# A nanobody against a DUF5318 domain-containing protein

The starting nanobody meets its target, a DUF5318 domain-containing protein, with all three CDR loops.

Target: MSGDFSRSGNTSELASIDYLLAKKSLLREYKAGQIAKHELCDAHPDLIRAAKSIGMPSGELCEVCGSGDIVHVSYAFGPKLPSHGRCISGSDELARLRATVSQFTCYVVEVCPECHWNHLVRQF

Starting design: QVQLVESGGGLVQTGGSLRLSCAASGRTILQLIMGWFRQAPGKEREFVSSIFPDGTITFYANSVKGRFTISRDNAKNTVYLQMNSLKAEDTAVYYCAARAIYSTSVDDESYYSYWGQGTQVTVSS

The predicted pose of the binder on its target:
């Protein structure tokens, strides 16, 4: 553990956060009929466009609609970035961001382009 | 559906402090960006502050920066707005709001899907 360089920011925290348990809990409520499909499938049109144009295949089918191929879209936010953030289109863009911005967090969102299910997967 | 209920509003003197709370129910706010907006009588609703899921990324309107602090307690499913050095122009109904994460302006109310009913803050001189 190398905490002597610790600062606010994603690289100094040494941990990513996984949202799998939150996702499982939400899907359990849906399958039990406690949440309607339209409450889960509420991806904003901008997120859907990003998913269709630069979404990275996950290899998983959507658990809500059963037919859509889940993709991942990544967004960077930080205190020195614009409030609209940065949509990350690949490792080259992430590397450039790391070289020019000292503090940011990358949020990975899963999206079903078919039914518009969306959920945070992880952050780092 | 996320239900959001604000509390902690009231009457306070210029230079005073208030702490607003926003209790969420129905769904956890764990994965959501949470925000505060305010609307003074006869004016457009305006962005105040937002906070990202783990609490480490925050944004503030220039008019409140340095005076207001947003925070969240995910275990209590609650968001807070600590308001210090209050001014007459801070008088407004304050709304808690929530949205998902994607690359759009955090200060644009049209991207927030869930809204509370609001709590009145009145700053008297």
């Amino acid at each position: 553990m190398s905490g002597d360089f610790s600062r606010s920011g994603n690289t100094s925290e040494l941990a990513s956060i996984d949202y799998l348990l939150a996702k499982k809990s939400l899907l359990r409520e849906y399958k039990a009929g406690q949440i309607a499909k339209h409450e889960l499938c509420d991806a904003h049109p901008d997120l859907i466009r990003a998913a269709k144009s630069i979404g990275m295949p996950s290899g998983e089918l959507c658990e809500v609609c059963g037919s859509g191929d889940i993709v991942h879209v990544s967004y960077a936010f930080g205190p020195k970035l614009p409030s609209h953030g940065r949509c990350i289109s690949g490792s080259d863009e992430l590397a450039r961001l790391r070289a020019t911005v000292s503090q940011f967090t990358c949020y990975v969102v899963e999206v079903c382009p078919e039914c518009h299910w969306n959920h945070l997967v992880r952050q780092f | 559906q996320v239900q959001l209920v604000e509390s902690g509003g009231g009457l306070v003197q210029t230079g005073g402090s208030l702490r607003l709370s926003c209790a969420a129910s129905g769904r956890t706010i764990l994965q959501l960006i949470m925000g505060w907006f305010r609307q003074a009588p006869g004016k457009e609703r305006e962005f105040v502050s937002s906070i990202f899921p783990d609490g480490t990324i925050t944004f503030y309107a220039n008019s409140v920066k340095g005076r207001f602090t947003i925070s969240r307690d995910n275990a209590k499913n609650t968001v807070y707005l600590q308001m210090n050095s209050l001014k007459a122009e801070d008088t407004a109904v304050y709304y808690c709001a929530a949205r998902a994460i994607y690359s759009t302006s955090v200060d644009d109310e049209s991207y927030y899907s869930y809204w509370g009913q609001g709590t009145q803050v009145t700053v008297s001189s």

All structures and outcomes here are model predictions, with no experiment behind them. Numbering is sequential along each chain rather than by antibody convention, and residues are the binder's unless marked as the target's.

CDR1 reaches target Y19, L26, H119 and L120, while CDR2 rests on target strand residues F77 and Y107. CDR3 spans target D42, H44, D46, Y75 and H84. Each trial modifies the best design so far, called the parent sequence.

## The strand face and its rim

Q: F52 and P53 cover target F77, Y107 and L120, and V106 grazes target S83. What do F52L, P53V and V106Y do?

A: The design ranks lower. L52 and V53 keep the same partners and Y106 meets target S83, but D54, I57 and T104 lose contacts. Replacing the rigid proline may unsettle CDR2.

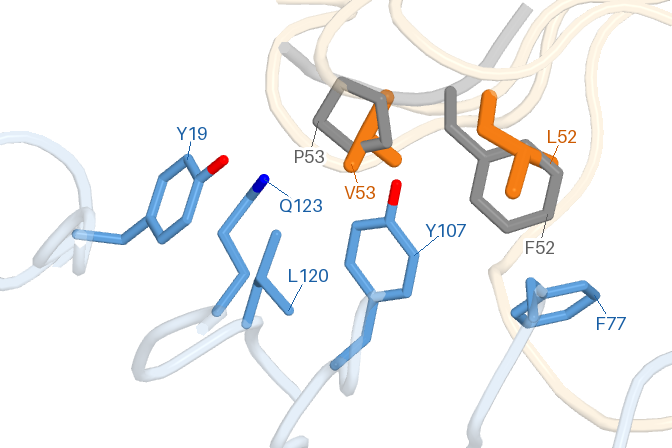
P53V and F52L near target F77, Y107 and L120, with old side chains gray, new ones orange and target residues blue. Only one of the repeated predictions is pictured each time, with dashes for its possible hydrogen bonds; the text follows the consensus of the predictions, so the two can differ.

Q: Q31 hydrogen-bonds to target H119 and L120; S103 touches target Y75 and bonds to the target's H84 backbone. How do Q31L and S103L fare?

A: They are expected to reduce affinity sharply. No reliable binding pose emerges, perhaps because leucine side chains cannot replace those hydrogen bonds.

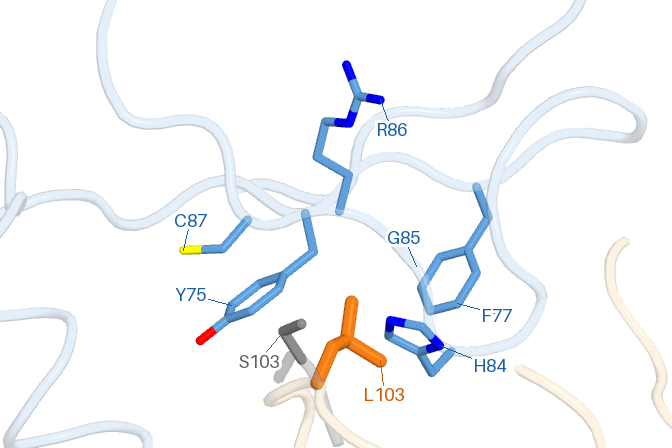
S103L near target Y75 and H84.

Q: D107 has no stable partner, while Y111 lies against target H44 and hydrogen-bonds to target D46. What follows from D107S and Y111Q?

A: The ranking is essentially unchanged. Q111 bonds to target H44 and S105 to target S83, possibly offsetting the lost tyrosine contacts. The parent sequence stays.

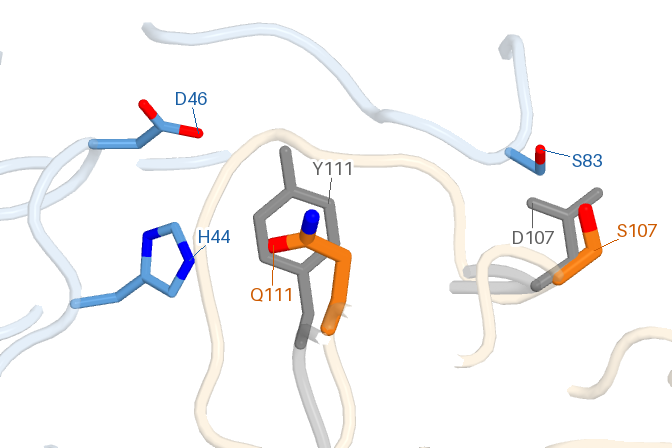
Y111Q and D107S near target H44, D46 and S83.

Q: With Q31 bonded to target H119 and L120, and V106 skimming target S83, what do Q31R and V106N bring?

A: This pair ranks lower. N106 bonds to the target's S83 backbone and R31 still bonds to target H119. The bond to the target's L120 backbone disappears, however, as does T104's contact with target D46; either loss may matter.

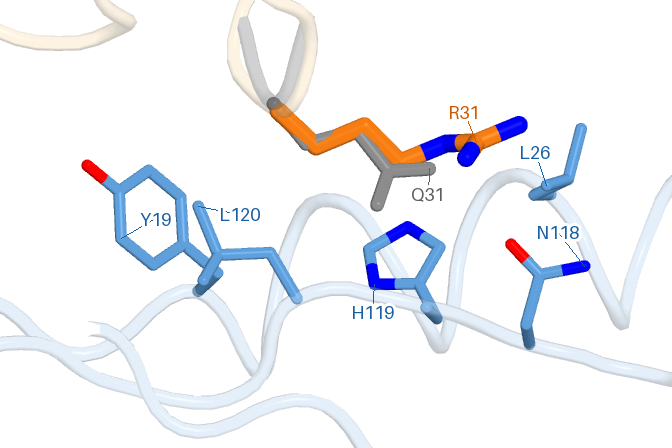
Q31R near target H119 and L120.

## CDR3 and the acidic patch

Q: A100 only brushes target N118, and D107 makes no lasting contact. What happens with A100K and D107E?

A: These changes are expected to enhance affinity, and both enter the parent sequence. K100 forms a salt bridge with target D42 and a hydrogen bond with target N118. E107 merely grazes target S83, to which S105 now bonds, so the new charge pair seems the likelier contributor.

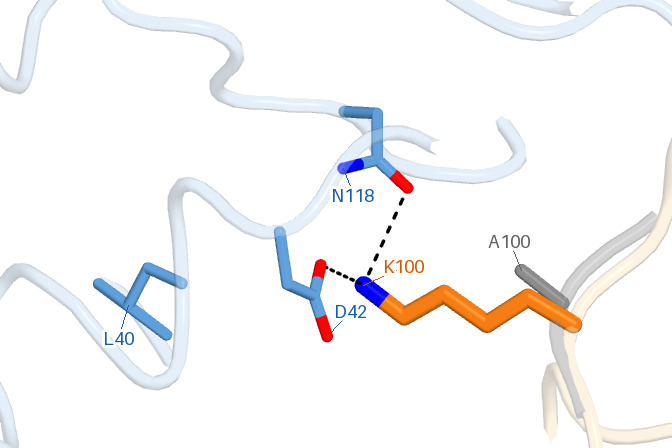
A100K near target D42 and N118.

Q: S103 contacts target Y75 and H84, and S105 hydrogen-bonds to target S83. How do S103W and S105L compare?

A: They rank far lower. W103 spreads over target Y75 and G85 through C87, and L105 meets target H84, but both original hydrogen bonds vanish. Y102 also leaves target Y75, suggesting that the added bulk displaces neighbours.

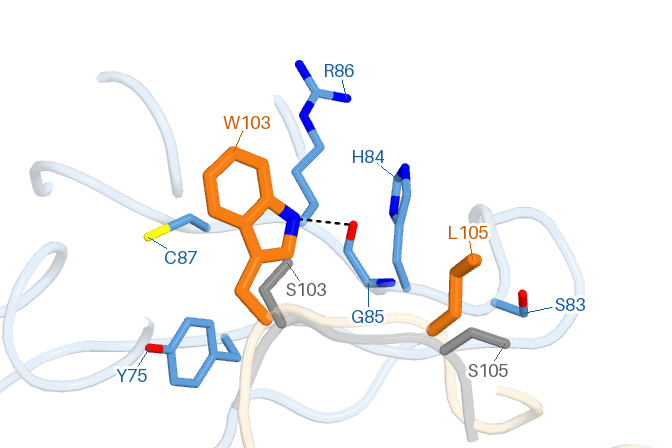
S103W and S105L near target Y75 and S83 through C87.

Q: F52 lies on target F77 and Y107, S103 on target Y75 and H84, and T104 on target D46. What comes of F52M, S103G and T104E?

A: The design ranks far higher and becomes the parent sequence. M52 keeps both aromatic partners, G103 makes little contact, D54 bonds to target Y107, and I101 reaches target V109. Glycine may let the loop settle, although no change is isolated. The gain comes despite E104 sitting beside the like-charged target D46.

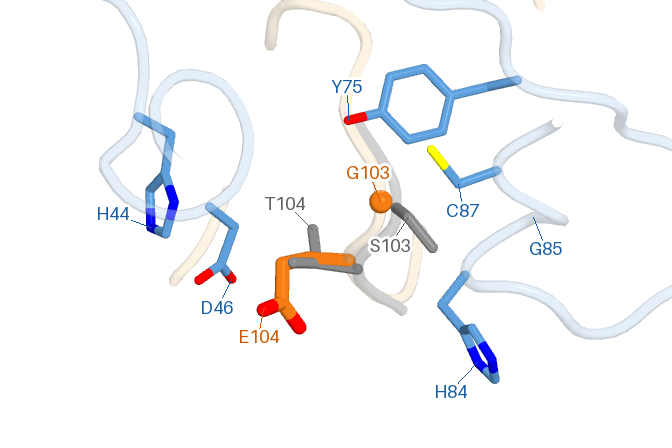
T104E and S103G near target D46, Y75 and H84.

Q: L30 touches target Y19, Y102 nestles among target H44, L47 and Y75, and G103 skims target Y75 and H84. What do L30D, Y102W and G103A do?

A: A large reduction in affinity is expected. W102 keeps its partners and A103 meets target Y75, but D30 scarcely reaches target Y19 and I101 loses target V109. Lost hydrophobic contact or CDR3 crowding could be responsible.

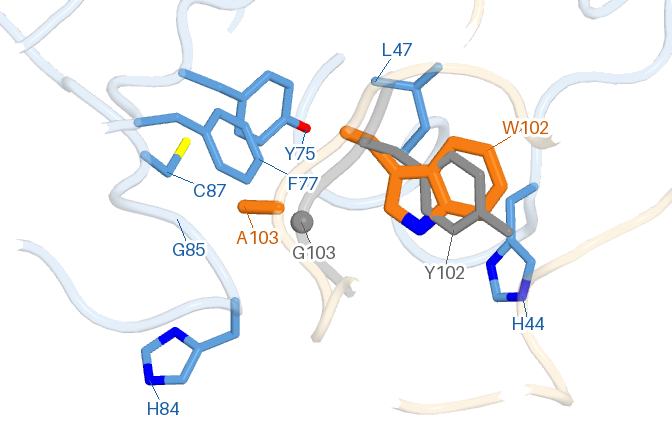
Y102W and G103A near target H44, L47 and Y75.

Q: I101 sits against target Y107, V109 and L120; G103 brushes target Y75 and H84, and Y114 target D42. What about I101S, G103N and Y114W?

A: They rank lower. N103 bonds to target D46 and W114 stays peripheral, while Y102 loses target H44 and L47. S101 leaves the hydrophobic patch, probably being too small and polar to cover it.

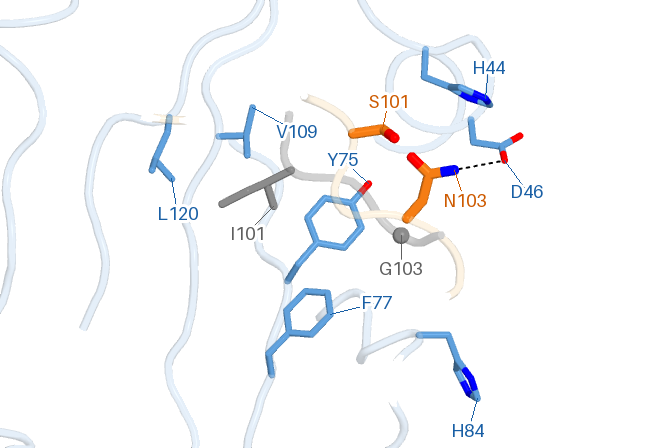
I101S and G103N near target D46, Y75, V109 and L120.

Q: Y102 contacts target H44, L47 and Y75, with G103 just reaching target Y75 and H84. Where do Y102F and G103L land?

A: Lower than the parent sequence. F102 retains only target H44, while L103 lies against target Y75, G85 and R86. Those added contacts may not compensate for losing glycine's flexibility.

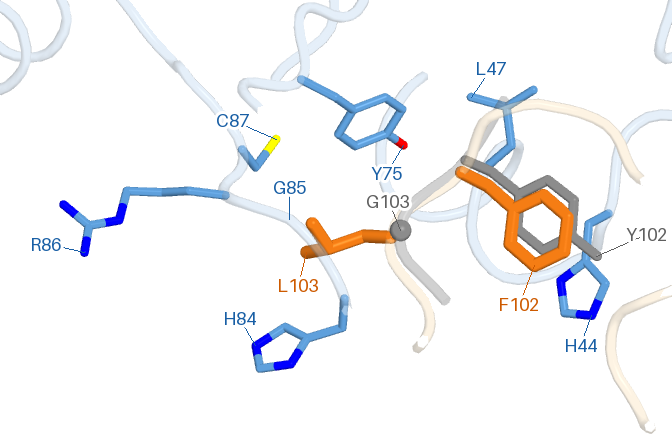
Y102F and G103L near target H44, Y75 and R86.

Q: Y102 has those same partners, and E104 rests against target D46. What is the effect of Y102F with E104R?

A: The pair is expected to enhance affinity and is carried forward. F102 again keeps only target H44, while R104 forms a salt bridge with target D46. Turning repulsion into attraction plausibly explains the gain, even with target R49 nearby.

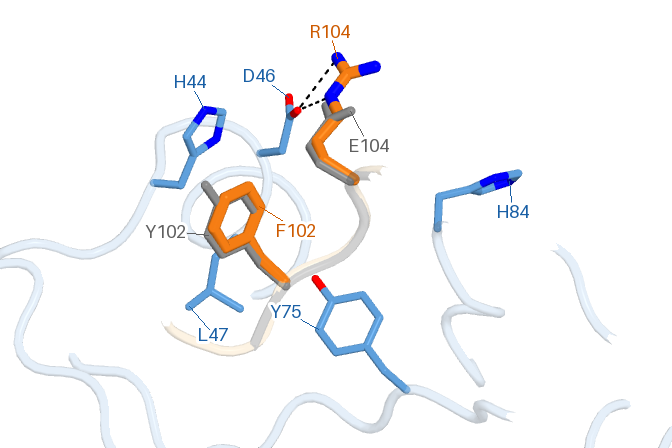
Y102F and E104R near target H44 and D46.

## The outer loops and the base of CDR3

Q: I57 touches target F77, G78 and T105, and F102 touches target H44. How do I57W and F102Y fare?

A: The design ranks about level, so the parent sequence stands. W57 hydrogen-bonds to target T105 and the target's F77 backbone, and Y102 regains target L47 and Y75. These richer contacts do not explain the flat result.

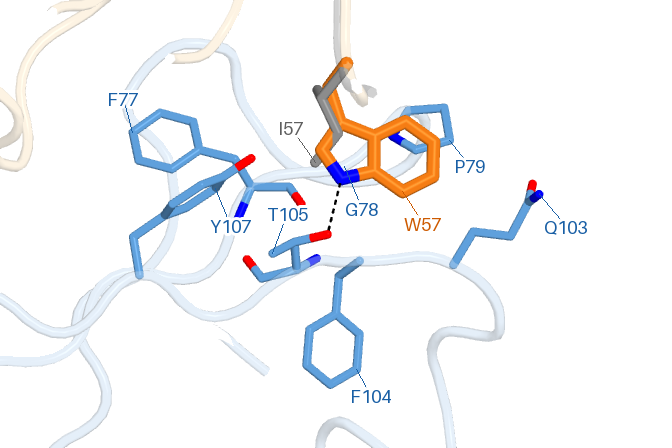
I57W near target F77, G78, P79 and T105.

Q: Q31 bonds to target H119 and L120, and K100 to target D42 and N118. What follows from Q31M and K100T?

A: Predicted affinity falls steeply. The pose shifts, with M31 against target Y19 and H119 and T100 hardly reaching the target. Losing the hydrogen bonds and salt bridge together probably removes anchors.

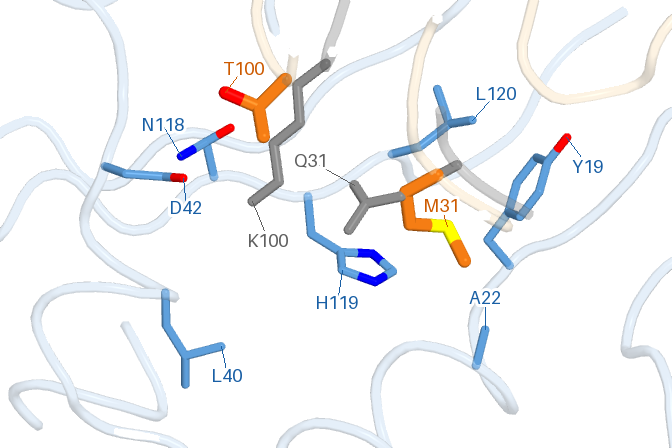
Q31M and K100T near target Y19, D42, N118 and H119.

Q: L30 now touches target D18, K100 pairs with target D42, and G103 grazes target Y75 and H84. What do L30R, K100V and G103H bring?

A: This trial ranks far lower. R30 and V100 make only glancing contact, while H103 meets target Y75 and C87. R27 takes over the salt bridge to target D42, apparently without making up for the combined changes.

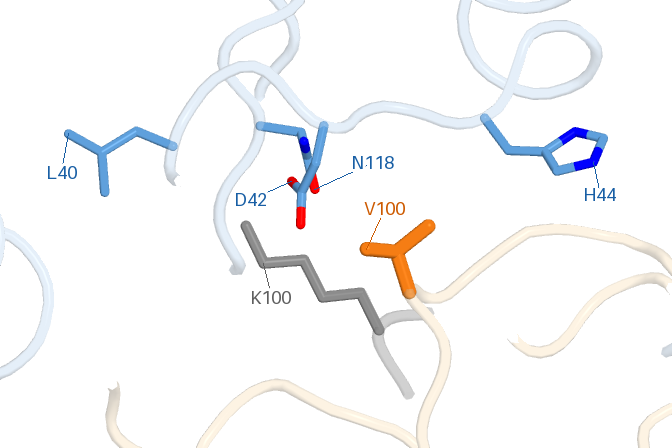
K100V near target D42, H44 and N118.

Q: T28 brushes target A22, and F59 rests on target S83. What happens with T28I and F59Q?

A: They are expected to reduce affinity. I28 only skims target L26 and E39, Q59 only skims target G78, and L30 loses target D18. The missing aromatic contact may contribute.

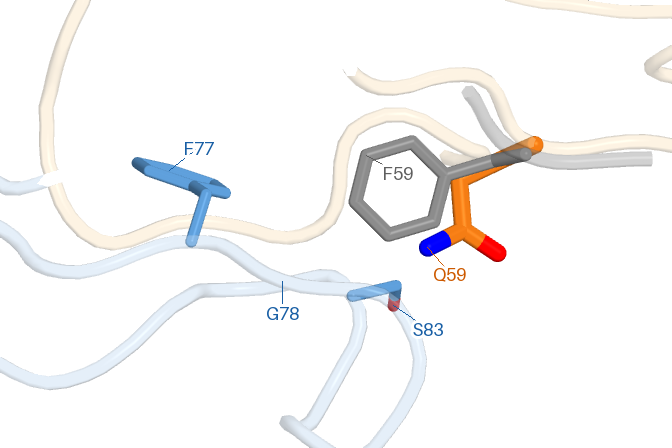
F59Q near target F77, G78 and S83.

Q: R27 lies on target L26, K100 pairs with target D42, and V106 shares a backbone hydrogen bond with target S83. How do R27N, K100N and V106S compare?

A: They rank much lower. S106 preserves the backbone bond, but N27 makes little contact and Q31 loses its bond to target H119. N100 bonds to the target's H44 backbone, likely a poor substitute for the salt bridge.

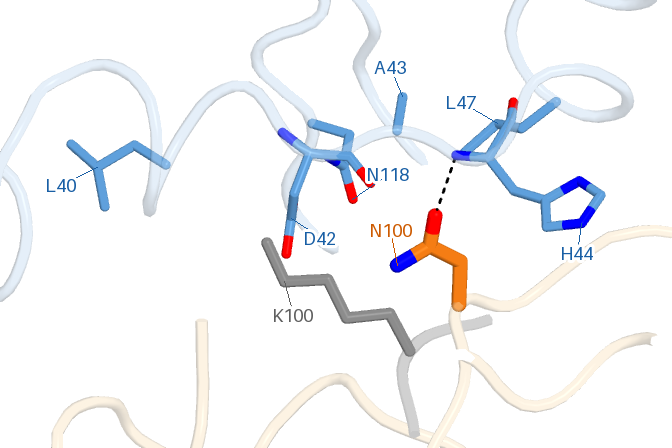
K100N near target D42, H44 and N118.

## The whole interface

The best design carries F52M, A100K, Y102F, S103G, T104R and D107E. It ranks far higher than the start, and its interface is predicted with confidence.

Final design: QVQLVESGGGLVQTGGSLRLSCAASGRTILQLIMGWFRQAPGKEREFVSSIMPDGTITFYANSVKGRFTISRDNAKNTVYLQMNSLKAEDTAVYYCAARKIFGRSVEDESYYSYWGQGTQVTVSS

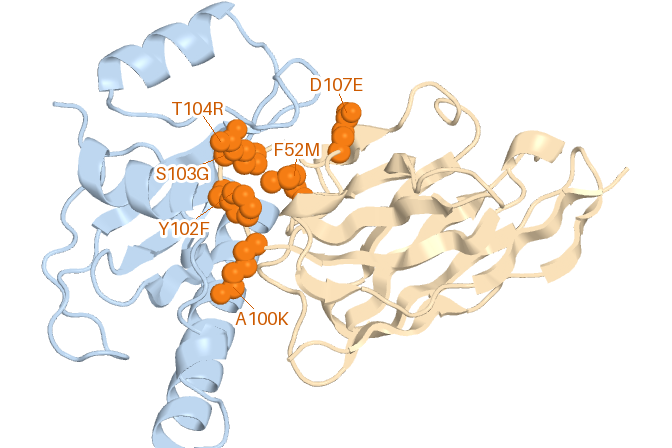
The final complex, with the target pale blue, the binder pale orange and side chains that differ from the start as orange spheres.

Because every trial combines changes, individual preferences remain inferences. The predictions favor long, positive side chains at binder positions 100 and 104, facing target D42 and D46. They also favor glutamine at 31, hydrogen-bonded to target H119 and L120, and hydrophobic residues at 52, 53 and 101 over the target's strands. Aromatic rings suit 59 and 102, and glycine suits 103.

They disfavor short, neutral replacements for K100, polar replacements at 30, 59 or 101, and bulk at 103, even when it adds contacts.